# Mutating a minibinder against a rodent lipocalin domain

The target was a lipocalin/cytosolic fatty-acid binding domain-containing protein from Muroidea.

Target sequence: MVTAQILLLTVVLTLPSVENLTFRNPKYSVSLDKLLGKWYITRWAGNLPIPTKKKFTPLPPFVFVKNAIGKLEFRMNISKPIGCVQFTIYMDQDKYSPNVYYIWPNFPVVFGFIGGTDFAIAAHATSVNIETEKVTMLMGRNMFPRPTVLLDFEDFVESLVLNKTDIINPGCDVSCELFRQA

Starting binder: ETEEEHLLRQFAKLDDDEDFDEYDDEYDRRRARGLPPPPVNDDDDDPPSASYQLKLFFPPVLRELKRRKQ

Modelled complex:
Amino acid sequence: MVTAQILLLTVVLTLPSVENLTFRNPKYSVSLDKLLGKWYITRWAGNLPIPTKKKFTPLPPFVFVKNAIGKLEFRMNISKPIGCVQFTIYMDQDKYSPNVYYIWPNFPVVFGFIGGTDFAIAAHATSVNIETEKVTMLMGRNMFPRPTVLLDFEDFVESLVLNKTDIINPGCDVSCELFRQA
Amino acid sequence: ETEEEHLLRQFAKLDDDEDFDEYDDEYDRRRARGLPPPPVNDDDDDPPSASYQLKLFFPPVLRELKRRKQ
């Protein structure tokens, strides 16, 4: 049995050859149309240092949309003293692995559904020398992951060699949720 | 507009957390040499926003943008 840690690290480091191992189980399969729409960042974890004050600053929801050229677009409306500001990033789906997307220039992000299509894990890991930088989040269609979803996310976090006690619930900032950019 | 130019504009919207950029520069220097990360600074007075966390979600993108500006 290959642990979830080995499968995910293998997917990030050797993406085309490992998507079949990580995502042959329907639990983790992803289609682009199931990613579209509104998501909340219900939990996140990583091994990059962050000040305590920033760790618990509430995060806004985001929306995935498909643009005219077929790219996935991450859209988040951020509250600032000057008002709401829209932040966007484009992502390209991998040719061979439907669960893998790339952010310019070639930064991979891996998605996997847990607990149906209402919750998903997003993760990336970047190896430099002998160090691996890791960030993962539990995305949800609402802010209330049920206990089985939370247990699955905790297991995934531990598979990345991260401590489950370091999983962050940042809270939600809905102040700019209805903002429309002109 | 190139995707690089788009990203430069997007991350400019997050520059109210300049402490991230200073910290990440030292972090990256230490990582390249196998050294432990620098201590985080908990006493900044910046207004609360999601900017720091968003930058933290995309470090390789930010590093590549910085590299190309040289």
């Amino acid at each position: 049995m290959v642990t979830a840690q080995i499968l995910l690290l293998t997917v990030v480091l050797t993406l085309p050859s490992v998507e079949n191992l990580t995502f042959r189980n329907p639990k983790y399969s992803v289609s682009l149309d199931k990613l579209l729409g509104k998501w909340y960042i219900t939990r996140w974890a990583g091994n990059l240092p962050i000040p305590t004050k920033k760790k618990f600053t509430p995060l806004p929801p985001f929306v995935f949309v498909k643009n005219a050229i077929g790219k996935l677009e991450f859209r988040m409306n951020i509250s600032k003293p000057i008002g709401c500001v829209q932040f966007t990033i484009y992502m390209d789906q991998d040719k061979y692995s439907p669960n893998v997307y790339y952010i310019w220039p070639n930064f991979p992000v891996v998605f996997g559904f847990i607990g149906g299509t209402d919750f998903a894990i997003a993760a990336h890991a970047t190896s430099v020398n002998i160090e691996t930088e890791k960030v993962t989040m539990l995305m949800g269609r609402n802010m209330f992951p049920r206990p089985t979803v939370l247990l699955d996310f905790e297991d995934f976090v531990e598979s990345l060699v991260l401590n489950k006690t370091d999983i962050i619930n940042p809270g939600c900032d809905v102040s700019c949720e209805l903002f429309r950019q002109a | 507009e190139t995707e690089e130019e788009h990203l430069l504009r997007q991350f400019a919207k997050l520059d109210d957390d300049e402490d991230f950029d200073e910290y990440d520069d030292e972090y990256d220097r230490r990582r390249a040499r196998g050294l432990p990360p620098p201590p985080v600074n908990d006493d900044d007075d910046d207004p609360p926003s999601a900017s720091y966390q968003l930058k933290l979600f995309f470090p390789p993108v930010l590093r590549e943008l910085k590299r190309r500006k040289q």

All structures and effects on binding described here were predicted by computer, not measured at the bench.

## Trial 1: Gln53Phe

Gln53Phe, in the binder's third helix, left computed binding about level with the starting design, which remained the running best. The glutamine had hydrogen-bonded to the target's Trp44 and to the backbone of Lys54 and Thr57. Phenylalanine cannot make those bonds and instead lay against Ile41, Trp44 and Leu59, while the binder's Phe57 lost touch with the latter two. New nonpolar contact may have roughly offset the losses.

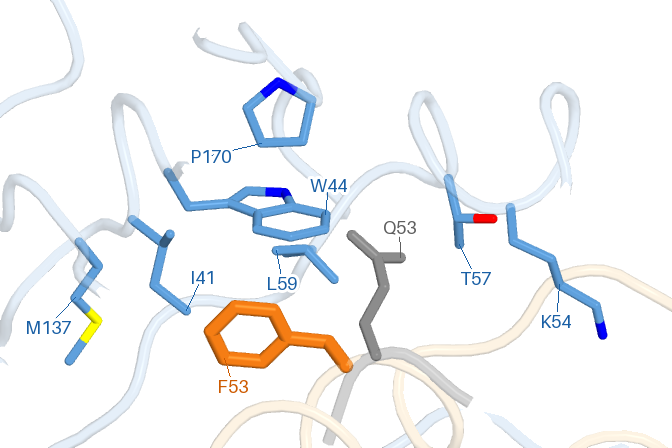
Gln53Phe near the target's Ile41, Trp44, Lys54, Thr57 and Leu59, with the old side chain gray, the new one orange and target residues blue. In every panel, a dashed line is a polar contact in that particular model; the description keeps to bonds found in a majority of the models.

## Trial 2: His6Asn and Glu64Gln

With His6Asn in the first helix and Glu64Gln in the fourth, computed binding hardly moved, and neither was kept. Asn6 preserved the histidine's hydrogen bond to the backbone of the target's Thr88 and its contact with Tyr90, but not the bond to the Thr88 side chain. Gln64 stayed against the target's Pro105 and let go of Trp104.

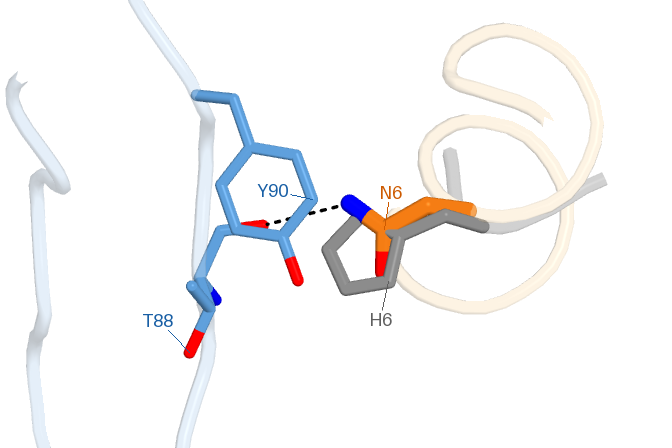
His6Asn beside the target's Thr88 and Tyr90.

## Trial 3: Lys13Tyr and Tyr52Glu

Computed binding went down sharply with Lys13Tyr and Tyr52Glu, and both were discarded. In the first helix, Tyr13 still touched the target's Val85, but the backbone-mediated hydrogen bonds to Lys80 and Gln86 were gone. In the third helix, Tyr52 had rested against the target's Ile50, Pro51 and Lys54, whereas glutamate found no lasting partner. The salt bridge from the binder's Asp17 to Lys54 also disappeared. A charged group is a poor substitute for a ring on such a largely nonpolar surface, though either mutation could have caused the drop.

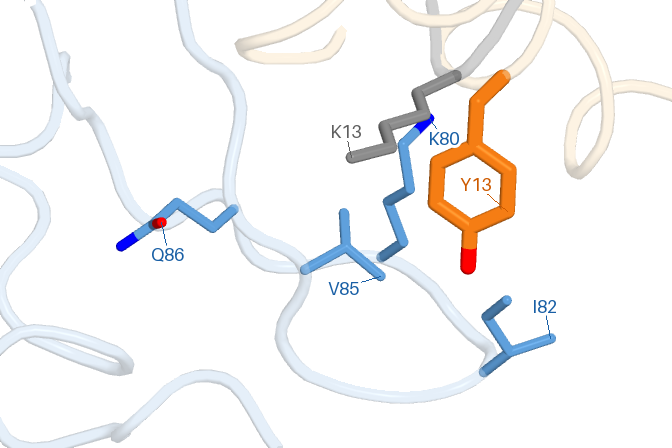
Lys13Tyr with the target's Lys80, Ile82, Val85 and Gln86.

## Trial 4: Gln10Met and Asp45Tyr

Gln10Met and Asp45Tyr together made no real difference to computed binding and were set aside. Met10, in the first helix, lay against the target's Phe87 and Thr88 as glutamine had, without the hydrogen bond to the Thr88 backbone. Binder loop residue 45 only grazed the target's Lys53 in either form.

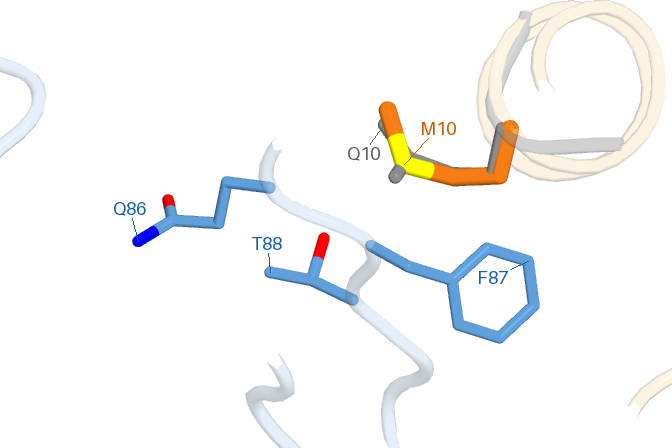
Gln10Met next to the target's Gln86, Phe87 and Thr88.

## Trial 5: Asp16Thr

After Asp16Thr, in the loop following the first helix, computed binding held steady, so the running best stood. The aspartate's salt bridge to the target's Lys80 was lost, and threonine made no persistent contact. Charge pairs open to water often contribute little, which may have been the case here.

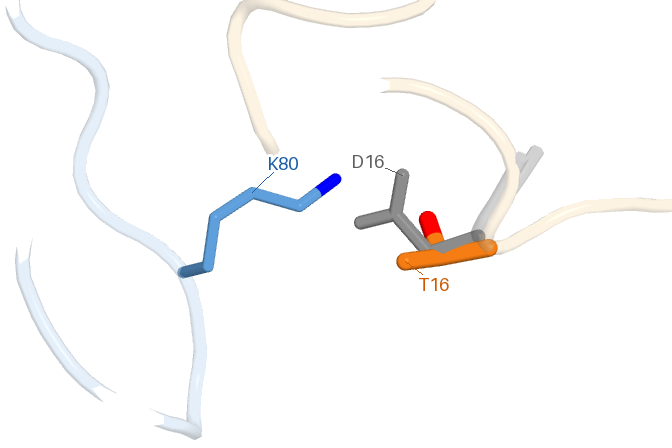
Asp16Thr and the target's Lys80.

## Trial 6: Asp46His

The loop mutation Asp46His left computed binding essentially unchanged and was not retained. Aspartate had only brushed the target's Lys53 and Lys54, and histidine had no regular partner, so there was probably little to lose.

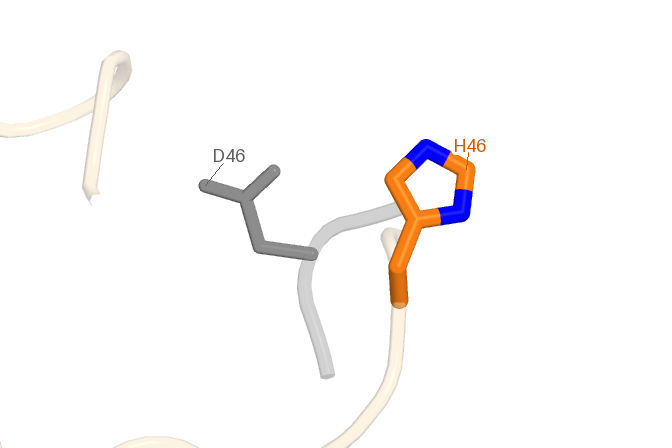
Asp46His, with the old binder laid onto the new pose and no target residue near enough to draw.

## Trial 7: Phe58His

Phe58His, between the third and fourth helices, sent computed binding down and was rejected. Phenylalanine had reached both Ile89 and Ile103 of the target, while histidine reached only Ile89. The binder's Gln53 also lost its hydrogen bond to the target's Trp44. The smaller, more polar ring likely suited this greasy patch less well, since burying its nitrogens without partners is costly.

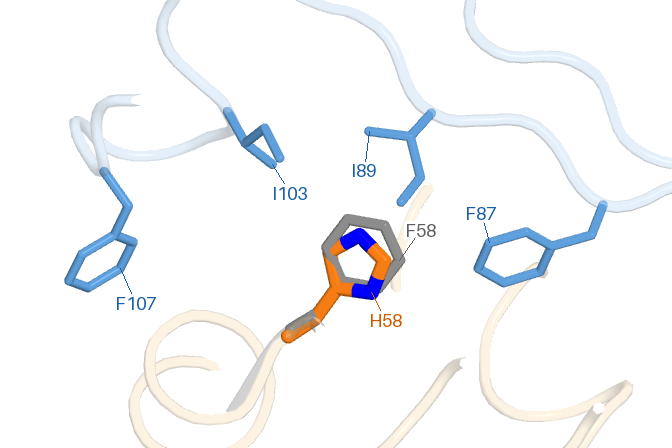
Phe58His among the target's Phe87, Ile89, Ile103 and Phe107.

## Trial 8: Glu3Asp

Shortening a first-helix side chain with Glu3Asp gave about the same computed binding, and Glu3 stayed. Aspartate kept the salt bridge to the target's Lys71, the contact with Trp104 and the proximity to like-charged Asp92. It lost only the contact with Tyr90, apparently a minor one.

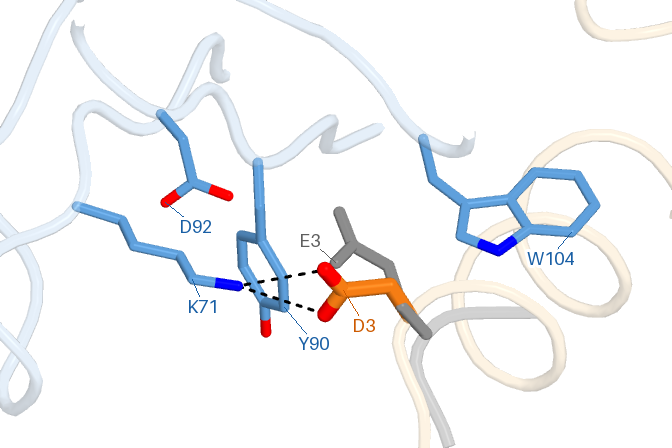
Glu3Asp near the target's Lys71, Tyr90, Asp92 and Trp104.

## Trial 9: Asp44Gln and Phe57Arg

Asp44Gln with Phe57Arg drove computed binding far down, and neither was carried forward. In the binder's long loop, Gln44 kept the backbone hydrogen bond to the target's Lys53 and added a bond to Lys54. In the third helix, Phe57 had nestled among the target's Trp44, Leu59, Val135 and Met137, of which arginine retained only Trp44. The binder's Asp17 again lost its salt bridge. Putting a charge into a hydrophobic pocket was the likelier cause, but the mutations were not tested separately.

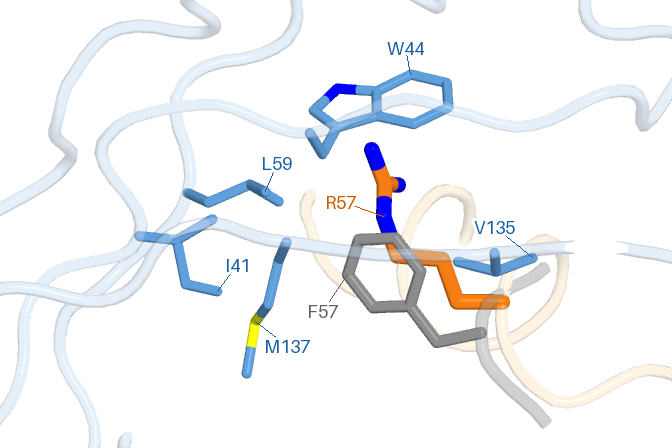
Phe57Arg with the target's Ile41, Trp44, Leu59, Val135 and Met137.

## Trial 10: Tyr27Thr and Ala50Asn

Computed binding went up with Tyr27Thr and Ala50Asn, and this design became the running best. In the second helix, Thr27 gave up the tyrosine's contacts with the target's Leu48 and Pro49. In the third, Ala50 had scarcely reached the target loop from Thr57 to Pro60, whereas asparagine hydrogen-bonded to the Pro58 backbone and leaned on Leu59. The binder's Asp19 also gained a salt bridge to the target's Lys54. An amide supplying a donor to a backbone carbonyl is a plausible source of the gain, although the paired change left the credit unsettled.

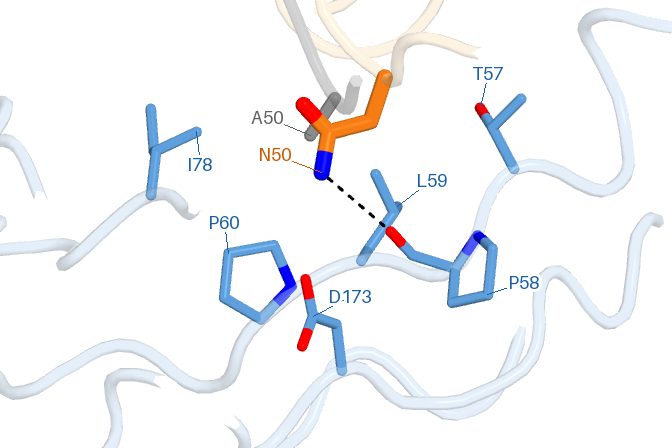
Ala50Asn beside the target's Thr57, Pro58, Leu59 and Pro60.

## Trial 11: His6Phe

His6Phe produced no appreciable shift in computed binding from the new running best and was dropped. The phenyl ring sat against the target's Thr88 and Tyr90 without any of the histidine's hydrogen bonds. Histidine, asparagine and phenylalanine had each touched Tyr90, and the polar bonds seemed dispensable.

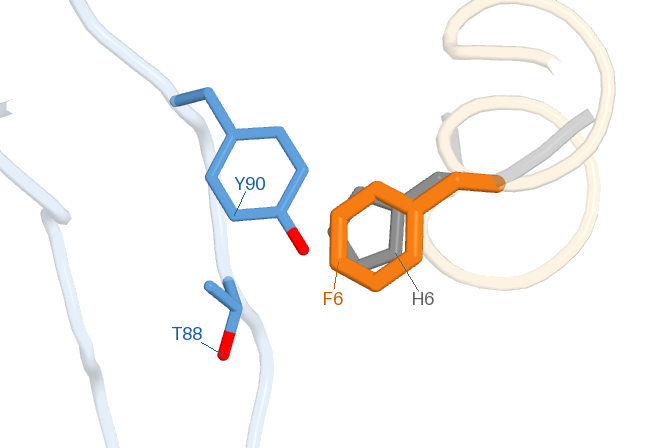
His6Phe against the target's Thr88 and Tyr90.

## Trial 12: Glu3Gln and Pro59Leu

Computed binding stayed about where it was with Glu3Gln and Pro59Leu, so neither was adopted. Neutral Gln3 lost the salt bridge to the target's Lys71 and the contact with Tyr90, keeping Trp104. At the start of the binder's fourth helix, leucine touched the target's Leu48 just as proline had. The salt bridge appeared unnecessary, unless the second mutation masked its loss.

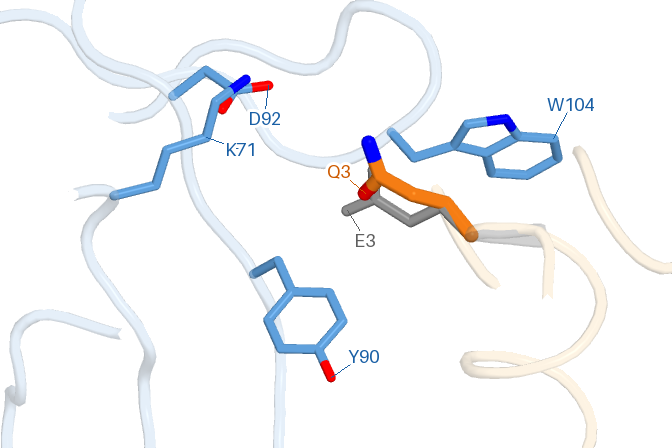
Glu3Gln near the target's Lys71, Tyr90, Asp92 and Trp104.

## Trial 13: Asp24Tyr

Asp24Tyr, in the second helix, took computed binding up and joined Thr27 and Asn50 in the running best. Aspartate had made no consistent contact with the target. Tyrosine reached the target's Leu48 and hydrogen-bonded to the backbone of Pro49, the same residues that the binder's Tyr27 had once covered. A nonpolar ring tipped with a hydroxyl probably suited a loop offering both hydrocarbon surface and an available carbonyl.

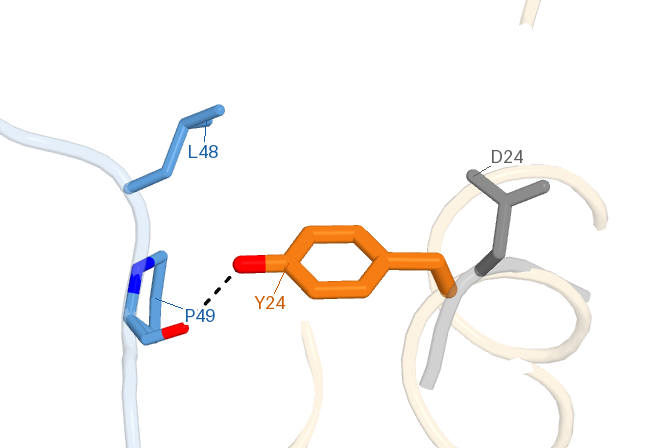
Asp24Tyr beside the target's Leu48 and Pro49.

## Trial 14: Tyr24Trp and Asn50Ala

Combining Tyr24Trp with Asn50Ala brought computed binding down, so Tyr24 and Asn50 remained. Tryptophan covered the target's Leu48 and Pro49 but lacked the backbone hydrogen bond. Alanine lost the bond to the target's Pro58 and only skimmed that loop, and the binder's Asp19 lost its salt bridge to Lys54. The result was consistent with these backbone bonds being useful, without showing which mattered more.

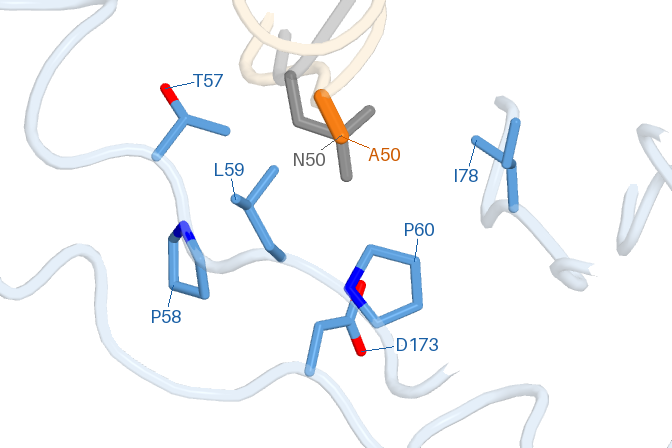
Asn50Ala with the target's Thr57, Pro58, Leu59 and Pro60.

## Trial 15: Pro48Glu and Leu56Phe

Under Pro48Glu and Leu56Phe, computed binding went down steeply, and both were abandoned. The binder's loop residue Pro48 had lightly touched the target's Thr57, and glutamate held no contact. In the third helix, Phe56 kept the leucine's contacts with the target's Leu48 and Ile50 and added Pro51. These local changes did not explain so large a fall. However, the binder's Asp17 and Asp19 both lost their salt bridges to the target's Lys54, so a bulkier ring or a loop freed of its proline may have disturbed the wider fit.

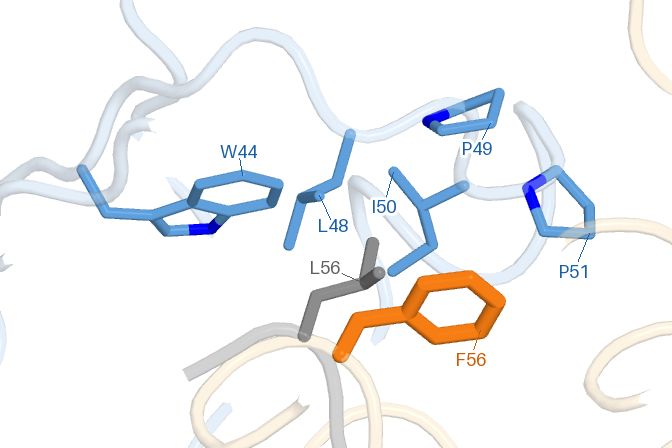
Leu56Phe among the target's Trp44, Leu48, Pro49, Ile50 and Pro51.

## The final design

The best design overall came from trial 13 and carried Asp24Tyr, Tyr27Thr and Ala50Asn. Its computed binding was far above that of the start, and its interface was predicted with confidence.

Final binder: ETEEEHLLRQFAKLDDDEDFDEYYDETDRRRARGLPPPPVNDDDDDPPSNSYQLKLFFPPVLRELKRRKQ

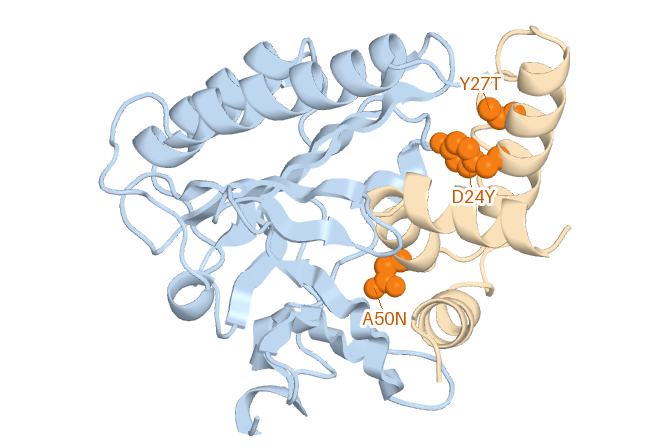
The whole final complex, with the target pale blue, the binder pale orange and side chains that differ from the start as orange spheres.

## What the predictions favored

The predictions favored a hydrophobic center on the binder: Phe57 against the target's Trp44, Leu59, Val135 and Met137, and Phe58 against Phe87, Ile89 and Ile103. Beside it, the binder's Tyr52 and Leu56 covered the target loop from Leu48 to Pro51. Around this center, the favored side chains could both touch nonpolar surface and donate a hydrogen bond to the target's backbone, as Tyr24 did at Pro49 and Asn50 at Pro58. Evidence for the aromatic residues was most direct at binder positions 24 and 58, which were mutated alone.

Binder positions 3, 6, 10, 16, 45, 46, 59 and 64 tolerated the substitutions tried, and position 53 accepted either glutamine or phenylalanine, all without a clear predicted gain.

The predictions argued against a polar ring at binder position 58 and, from paired mutations only, against charge at 52 or 57 and against combining glutamate at 48 with extra bulk at 56. Every steep fall in computed binding also broke the salt bridge between the binder's Asp17 and the target's Lys54, making it worth preserving, although its loss may have been a symptom of poorer fit rather than the cause.